# Fitting a minibinder to the surface of a cupin

The surface this binder covers is a patch of beta strands and adjoining loops on a cupin domain-containing protein from Bacillota. Hydrophobic side chains lie among charged and polar ones, and an 83-residue minibinder rests its second and third helices across them. Every structure and binding outcome here is a computational prediction, not a measurement.

The target sequence: MNFFPTPVQLPPTRMDDVYNTKNITDFGATPLVLNIEKATKQNNTFRTVLWTGENLQLTLMNIKPGEEIGLELHSDVDQFIRLESGQGLVQMGDTRERLDFFRVVEAGDSIIIPAGKWHNLKNIGNESITLYSIYAPPEHPFGTVHATKAIADAAEHYKK

The starting binder: DLKEEMQELIDELEELYDEAKENGVLEIIIEVVQEVIDQLKEYKKAAGDPKLKDEMKELIKTAKSIIKIVRSHIKDAKEKKKQ

Backbone model:
């Protein structure tokens, strides 16, 4: 006995649809060309996963004034961050009690976070920090969207 | 001279810490000021160690940037109170 599966809805086309939609979705491991600066500056969510493949994951973040990413460590994941707007303080250290790497960062700066390094990024400016981040390998579940920091914190609590 | 420069920055940041709290500056900014003060005090204890010279210079640069940022926040907070 054969069953006809319901047709799978195809994702939007990879190029023009990214720039023409308000709701960016995880494109998965598909070929993709986009203007990353535009995508980053348009993002209003605390975190949106934009692309997830086998070996890397691209995310967008928006950190409001007075907020922060939150102190964390990724044991097996290197992370790249590029700020497109805003001003922050990046902190890193070998233990959560001793974050002795301190740097002010602003638009145009990149932050390179080795696996196993405690890190945080605090918004110390008057505007949102908008940034994109690349995790290698992927860190977050496919298609993750956290509208706010509070939603992101609730999700991390569940995974502890 | 690095020791003296760090002490001058500590003194300035301690004054800014108090002024920022008095004027209701965002808590994350006040937290950052304290963290920089703590780092300056720790490195000042080791100011004679030539292996730490580059780290001390980097911390001094960061502290100067933070001072400018905090003063901007205090100025904005004071102007809001006048309105």
């Amino acid at each position: 006995m054969n069953f006809f599966p319901t047709p799978v809805q195809l994702p939007p086309t990879r190029m023009d649809d990214v720039y023409n939609t308000k709701n960016i979705t995880d494109f998965g491991a598909t070929p993709l060309v986009l203007n990353i600066e535009k995508a980053t500056k348009q993002n209003n969510t605390f975190r949106t996963v934009l692309w997830t493949g086998e070996n890397l994951q691209l995310t967008l973040m928006n950190i409001k004034p007075g907020e922060e990413i939150g102190l964390e460590l990724h044991s097996d994941v290197d992370q790249f961050i590029r700020l497109e707007s805003g001003q922050g303080l990046v902190q890193m250290g070998d233990t959560r009690e001793r974050l002795d790497f301190f740097r002010v960062v602003e638009a145009g700066d990149s932050i390179i976070i080795p696996a196993g390094k405690w890190h945080n990024l605090k918004n110390i400016g008057n505007e949102s920090i908008t940034l994109y981040s690349i995790y290698a390998p992927p860190e977050h579940p496919f298609g993750t969207v956290h509208a706010t920091k509070a939603i992101a914190d609730a999700a991390e609590h569940y995974k502890k | 001279d690095l020791k003296e420069e760090m002490q001058e920055l500590i003194d300035e940041l301690e004054e800014l810490y108090d002024e920022a709290k008095e004027n209701g500056v965002l808590e994350i900014i006040i937290e950052v000021v304290q963290e920089v003060i703590d780092q300056l005090k720790e490195y000042k204890k080791a100011a004679g160690d030539p292996k730490l010279k580059d780290e001390m210079k980097e911390l001094i640069k960061t502290a100067k940037s933070i001072i400018k940022i905090v003063r901007s926040h205090i100025k904005d907070a004071k102007e809001k109170k006048k309105q």

Each mutant is built on the current lead, initially the starting binder, and compared with it. Changes are always to the binder, and carry forward only when the mutant becomes the lead.

## Helix 2 and its neighbours

Should I28H with Q39W count as a gain in binding? On helix 2, I28 lies against the target's G66, E67, E68 and K122, and Q39 against its D100 and F102. No, predicted binding falls sharply. W39 adds target R98, but H28 keeps only G66, and binder E31 loses its salt bridge to K122. Histidine may be too polar to replace isoleucine here, though the tryptophan could share the blame.

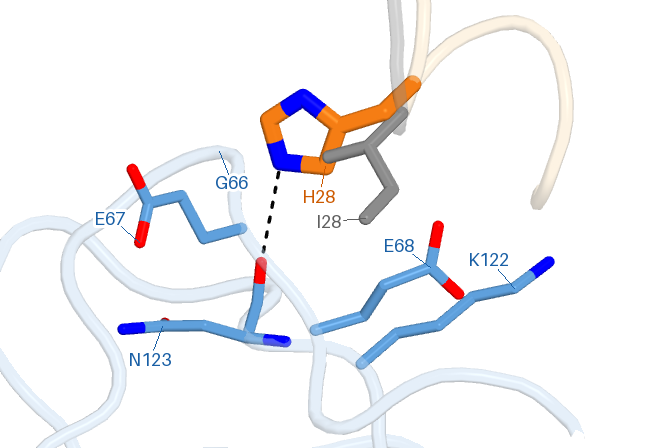
I28H beside target G66, E67, E68 and K122, with the old side chain gray, the new one orange and target residues blue. Throughout, dashed lines are the polar contacts of just the one model drawn; only those that persist from model to model count as bonds in the text.

Do L26V and E35A impair binding? Loop residue L26 grazes target P65 and G66, while E35 hydrogen-bonds to target Q91, touches F102 and forms a salt bridge with K122. No, predicted binding is left intact. V26 just brushes G66, and A35 hardly reaches Q91 and F102. The glutamate seems dispensable, though a new bond from binder Q39 to the backbone of target D100 may compensate.

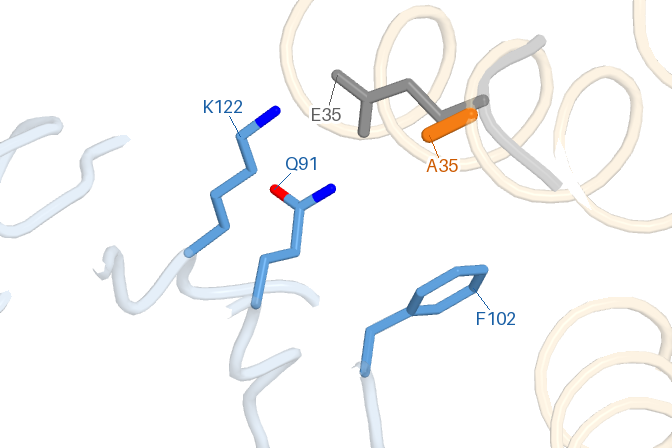
E35A with target Q91, F102 and K122.

Do I28N and T62Y tighten or loosen the complex? I28 covers the target's G66 loop, and T62, on helix 3, touches target F102 and hydrogen-bonds to its backbone. They loosen the modelled complex drastically. The binder can no longer be placed reliably, so no contacts explain why. Lost hydrophobic packing at 28 and excess bulk at 62 are both plausible.

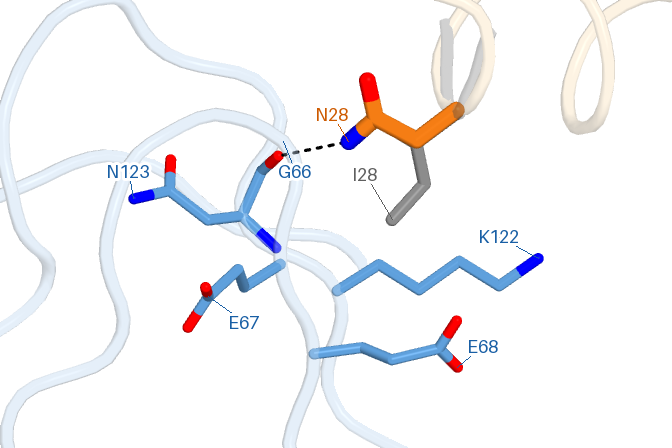
I28N with target G66, E67, E68 and K122.

## Helix 3 along the target's F102 strand

How do E42K and E58Q affect recognition? E42 has no lasting contact with the target, while E58 forms a salt bridge with its R103. Predicted recognition looks essentially the same. K42 stays out of contact and Q58 still leans on R103, suggesting that the charge pair adds little.

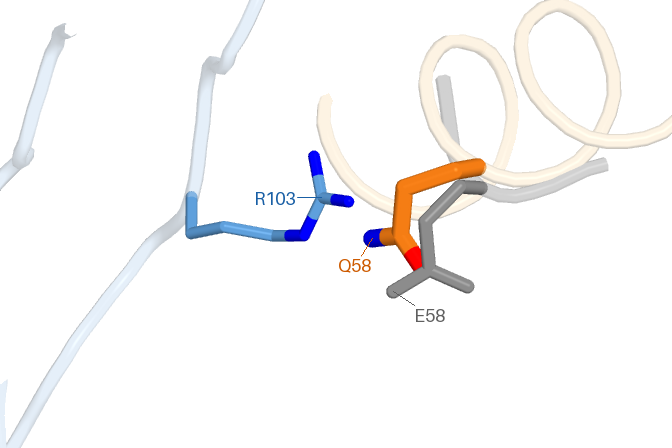
E58Q beside target R103.

Does a mutant with E58D and D76L gain binding? E58 pairs with target R103, and D76 skims target N126. No, the predicted effect is neutral. The shorter D58 keeps the salt bridge and L76 remains only marginally in touch, so the interface probably notices little.

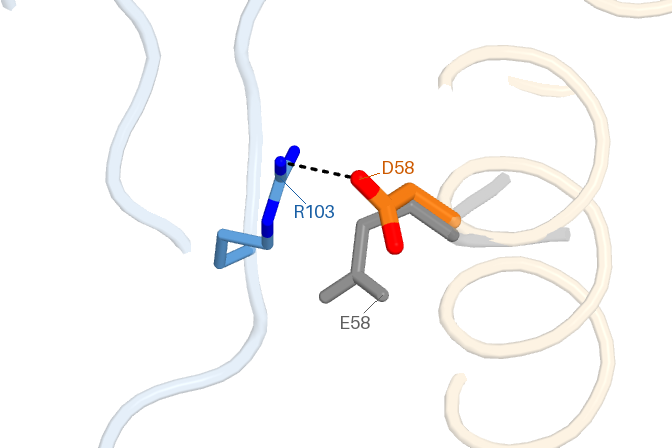
E58D beside target R103.

Is binding impaired by E31A and T62S? E31 pairs with target K122, and T62 both touches and hydrogen-bonds to target F102. Yes, predicted binding is impaired. A31 loses contact, and S62 keeps the backbone bond without the packing. Binder Q39 gains a bond to target L99, while binder I69 leaves target V104. Losing either the salt bridge or threonine's methyl group could be responsible.

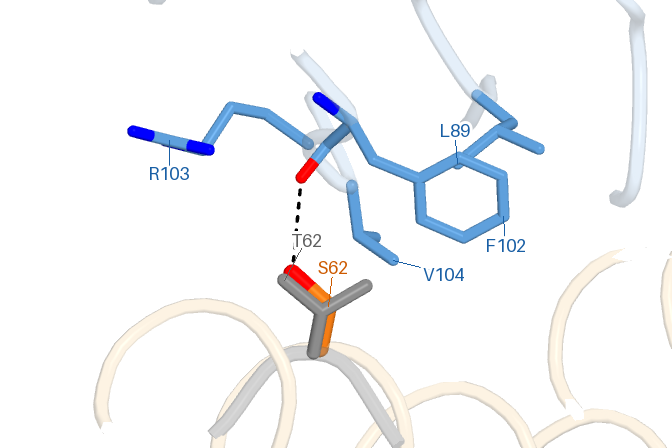
T62S among target L89, F102, R103 and V104.

Is the complex tighter or looser with E31D and T62Y, which replace those same partners of target K122 and F102? It is far looser in the model. D31 makes no stable contact. Y62 reaches target L89 and F102 but loses the backbone bond, while binder E58 and I66 let go of target R103 and V104. The large ring may be levering helix 3 away.

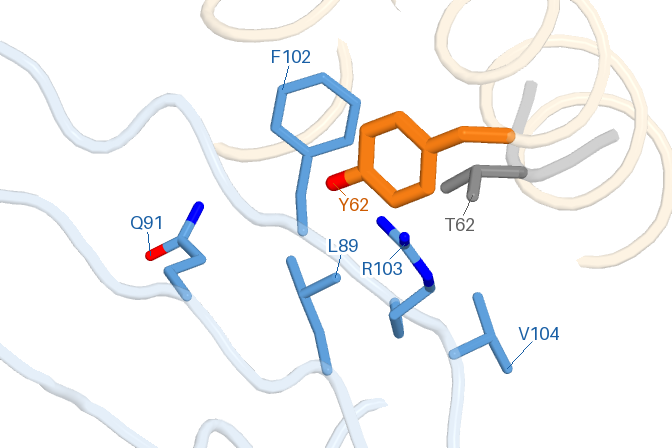
T62Y among target L89, Q91, F102, R103 and V104.

What do L26M and T62V do for recognition? L26 only brushes target P65 and G66, and T62 meets target F102 through packing and a hydrogen bond. Predicted recognition improves, and this mutant becomes the current lead. M26 settles against P65, and V62 stays on F102 without the bond, although binder I69 leaves target V104. Valine is a nonpolar match for threonine's shape, which may suit the aromatic ring, but methionine's reach could matter as much.

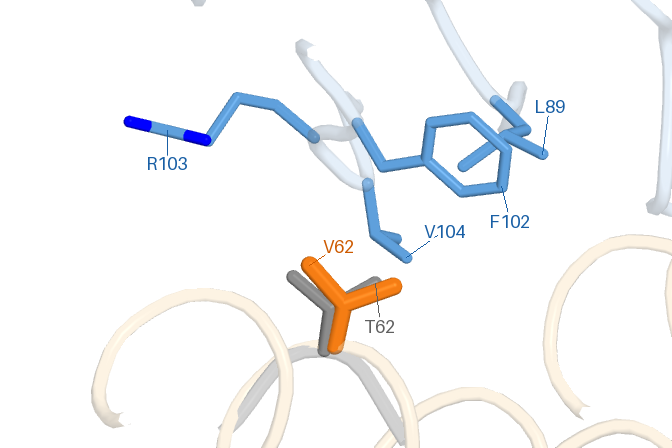
T62V among target L89, F102, R103 and V104.

## Between the target's F102 and I124

Should I29Q with Q39R be considered a gain? I29 rests on target I124, and Q39 now touches target F102 and hydrogen-bonds to the backbone of target L99. No, this mutant is predicted to lose binding. R39 keeps those contacts. Q29 bonds to the I124 backbone, but binder H73 loses its own bond there and binder I28 leaves target E68. Giving up hydrophobic contact with I124 is a likely cost.

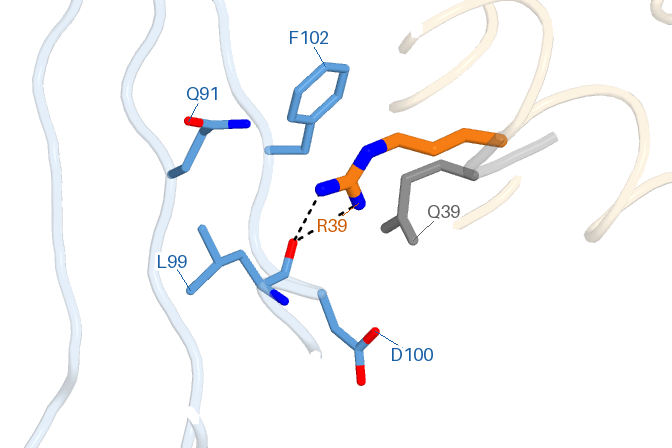
Q39R with target Q91, L99, D100 and F102.

Do E15G and L59M impair binding? Neither E15, on helix 1, nor L59, on helix 3, consistently touches the target. No, predicted binding improves, and both changes join the current lead. M59 now reaches target F102, while G15 stays out of contact. Flexible methionine often sits well against aromatic rings, making it the likelier contributor, though neither change is tested alone.

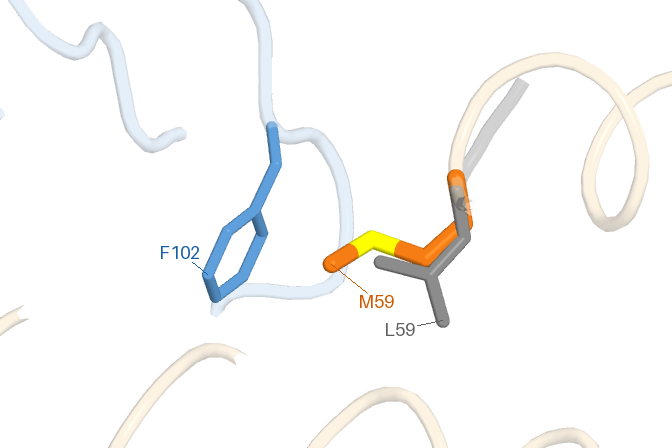
L59M beside target F102.

Do E31R and I69L tighten or loosen the complex? E31 pairs with target K122 but sits near the like-charged E68, and I69 touches target Q87 and I124. Neither: modelled binding is about the same. R31 pairs with E68 and sits near K122, apparently an even trade of attraction and repulsion. L69 keeps only I124, and binder S65 slips off target V104.

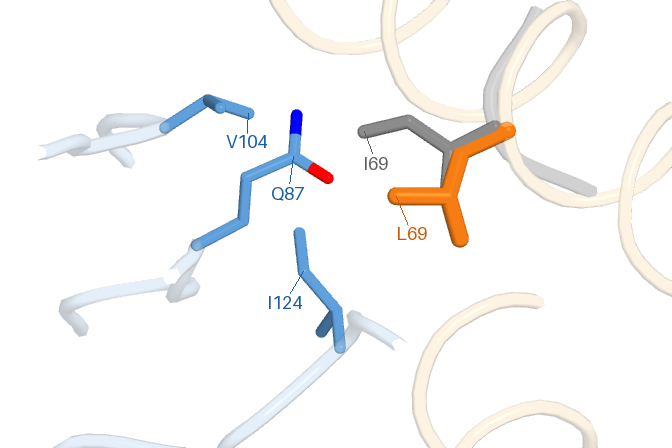
I69L with target Q87, V104 and I124.

## Around the target's K122 and V104

How does recognition respond to E35D and I66V? E35 engages target Q91, F102 and K122, and I66 rests on target V104. It looks essentially the same in the model. D35 keeps the glutamate's interactions, while V66 scarcely reaches V104. Binder V32 gains target K122 and I124 as binder I28 leaves target E67, so the shifts may balance.

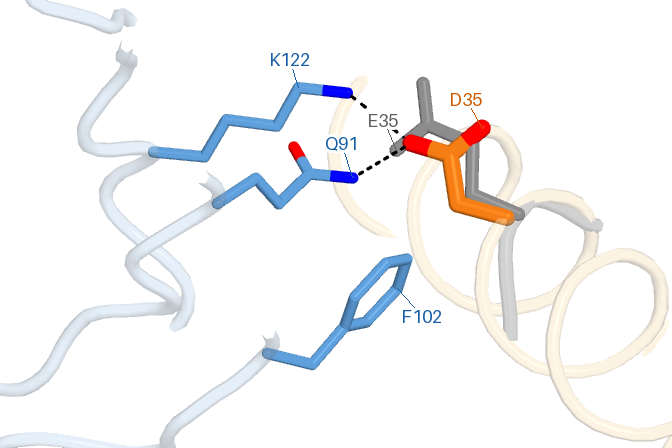
E35D with target Q91, F102 and K122.

Do E31R and S65M amount to a gain? E31 lies between target E68 and K122, and S65 touches target V104. No, predicted binding is about level. R31 again switches its salt bridge to E68, and binder M26 adds target G66. M65 finds no partner beyond V104, which may be why its extra length brings no evident benefit.

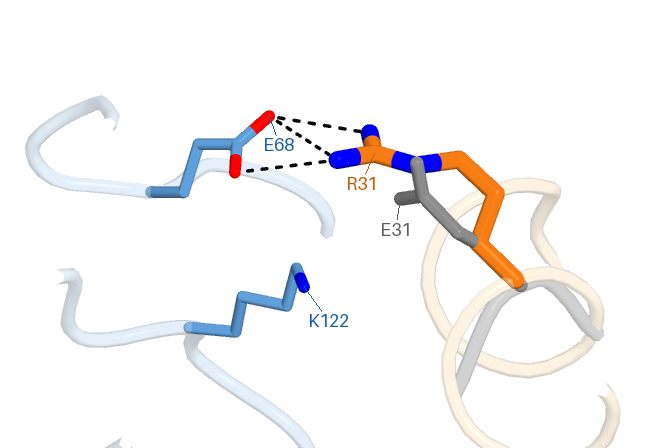
E31R with target E68 and K122.

Does binding suffer from I29V and E35D? I29 touches target I124, and E35 meets target Q91, F102 and K122. No, it is expected to stay intact. Both replacements keep their partners, with small shifts nearby. Unlike glutamine, valine preserves hydrophobic contact with I124, which may be what position 29 needs.

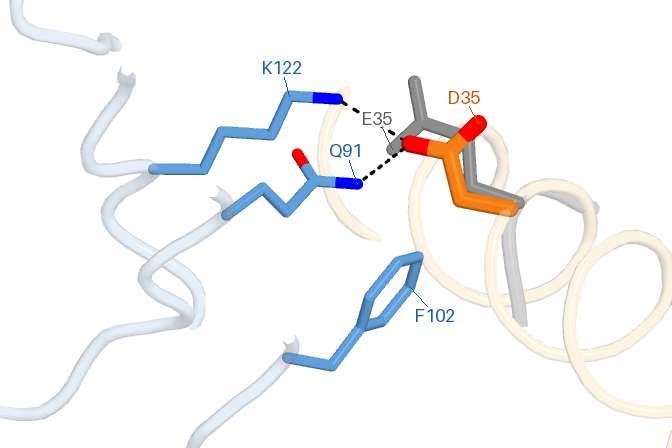
E35D beside target Q91, F102 and K122.

Do V62S and I69V make the complex tighter or looser? V62 lies on target F102, and I69 on target Q87 and I124. They loosen the modelled complex. S62 touches F102 and restores the backbone hydrogen bond, while V69 loses Q87. Leucine at 69 also loses Q87 without evident cost, so suspicion falls on serine, whose bond may not repay the missing nonpolar surface.

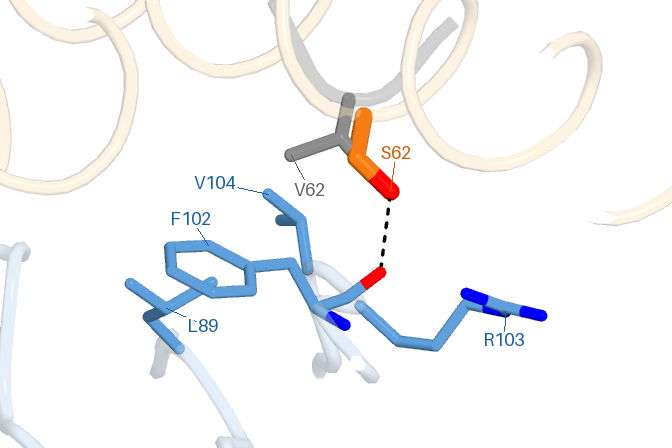
V62S among target L89, F102, R103 and V104.

What happens to recognition with V32L and E35R? V32 sits on target L89, and E35 engages target Q91, F102 and K122. Predicted recognition suffers badly. L32 adds target I124, but R35 trades the glutamate's contacts for a bond to the backbone of target L99, and binder I28 leaves target E67 and E68. Since alanine is tolerated at 35, a long positive side chain near K122, or crowding by leucine, is a likelier cause than the lost salt bridge.

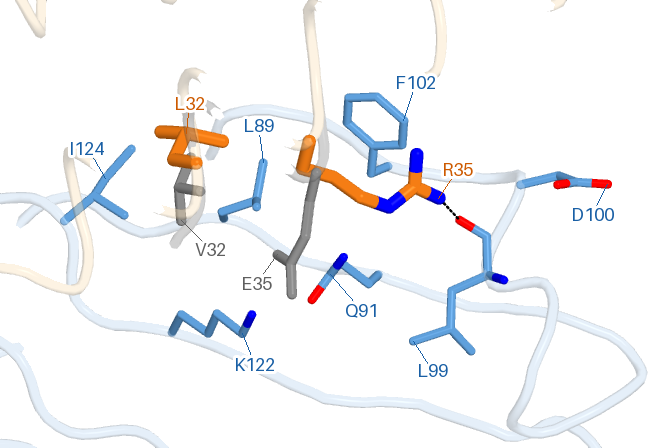
E35R and V32L with target L89, Q91, L99, F102, K122 and I124.

Is there a gain from E35D and I67V? E35 has those same partners, while I67 makes no regular target contact. No, the computed effect is neutral. D35 again preserves the interactions and V67 stays off the target, as might be expected of such conservative changes.

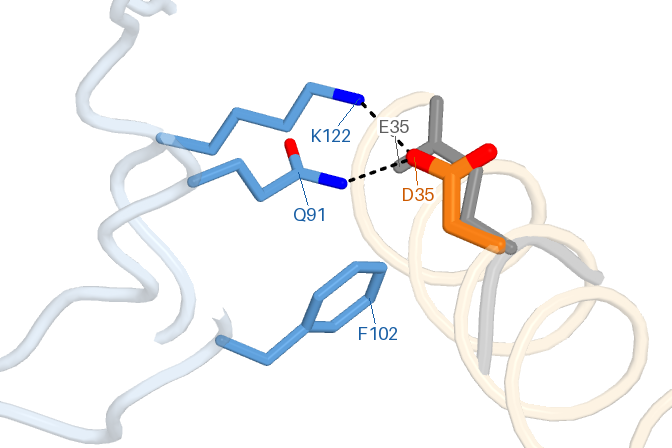
E35D alongside target Q91, F102 and K122.

## What this surface wants

The best design carries E15G, L26M, L59M and T62V. Its interface is modelled with confidence, and it is predicted to bind far better than the starting binder.

Its sequence: DLKEEMQELIDELEGLYDEAKENGVMEIIIEVVQEVIDQLKEYKKAAGDPKLKDEMKEMIKVAKSIIKIVRSHIKDAKEKKKQ

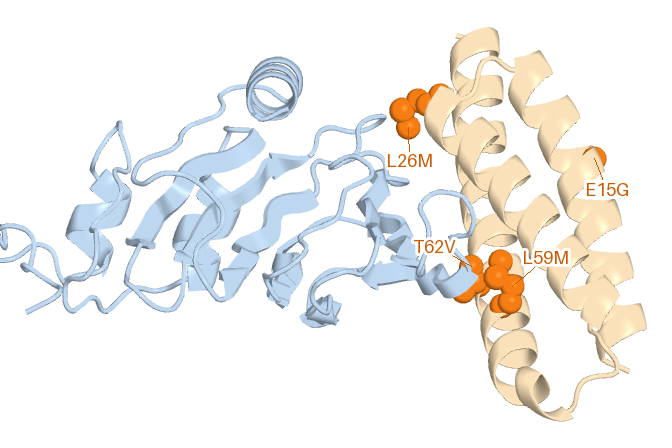
The whole final complex, with the target pale blue, the binder pale orange and side chains that differ from the start as orange spheres.

Because changes come in pairs, preferences at single positions are inferences. The predictions favor nonpolar packing around target F102, supplied by binder V36, M59 and V62. They also favor hydrophobic side chains from the binder's loop into helix 2: M26 on target P65, I28 along the G66 loop, isoleucine or valine at 29 on target I124, and V32 on target L89. Binder S65, I66, I69 and H73 extend the interface over target V104, Q87 and I124.

Salt bridges look more negotiable, with arginine tolerated at binder position 31, alanine or aspartate at 35, and glutamine or aspartate at 58. The predictions argue against polar replacements at 28 and 29, small serine or bulky tyrosine at 62, and arginine at 35 combined with leucine at 32.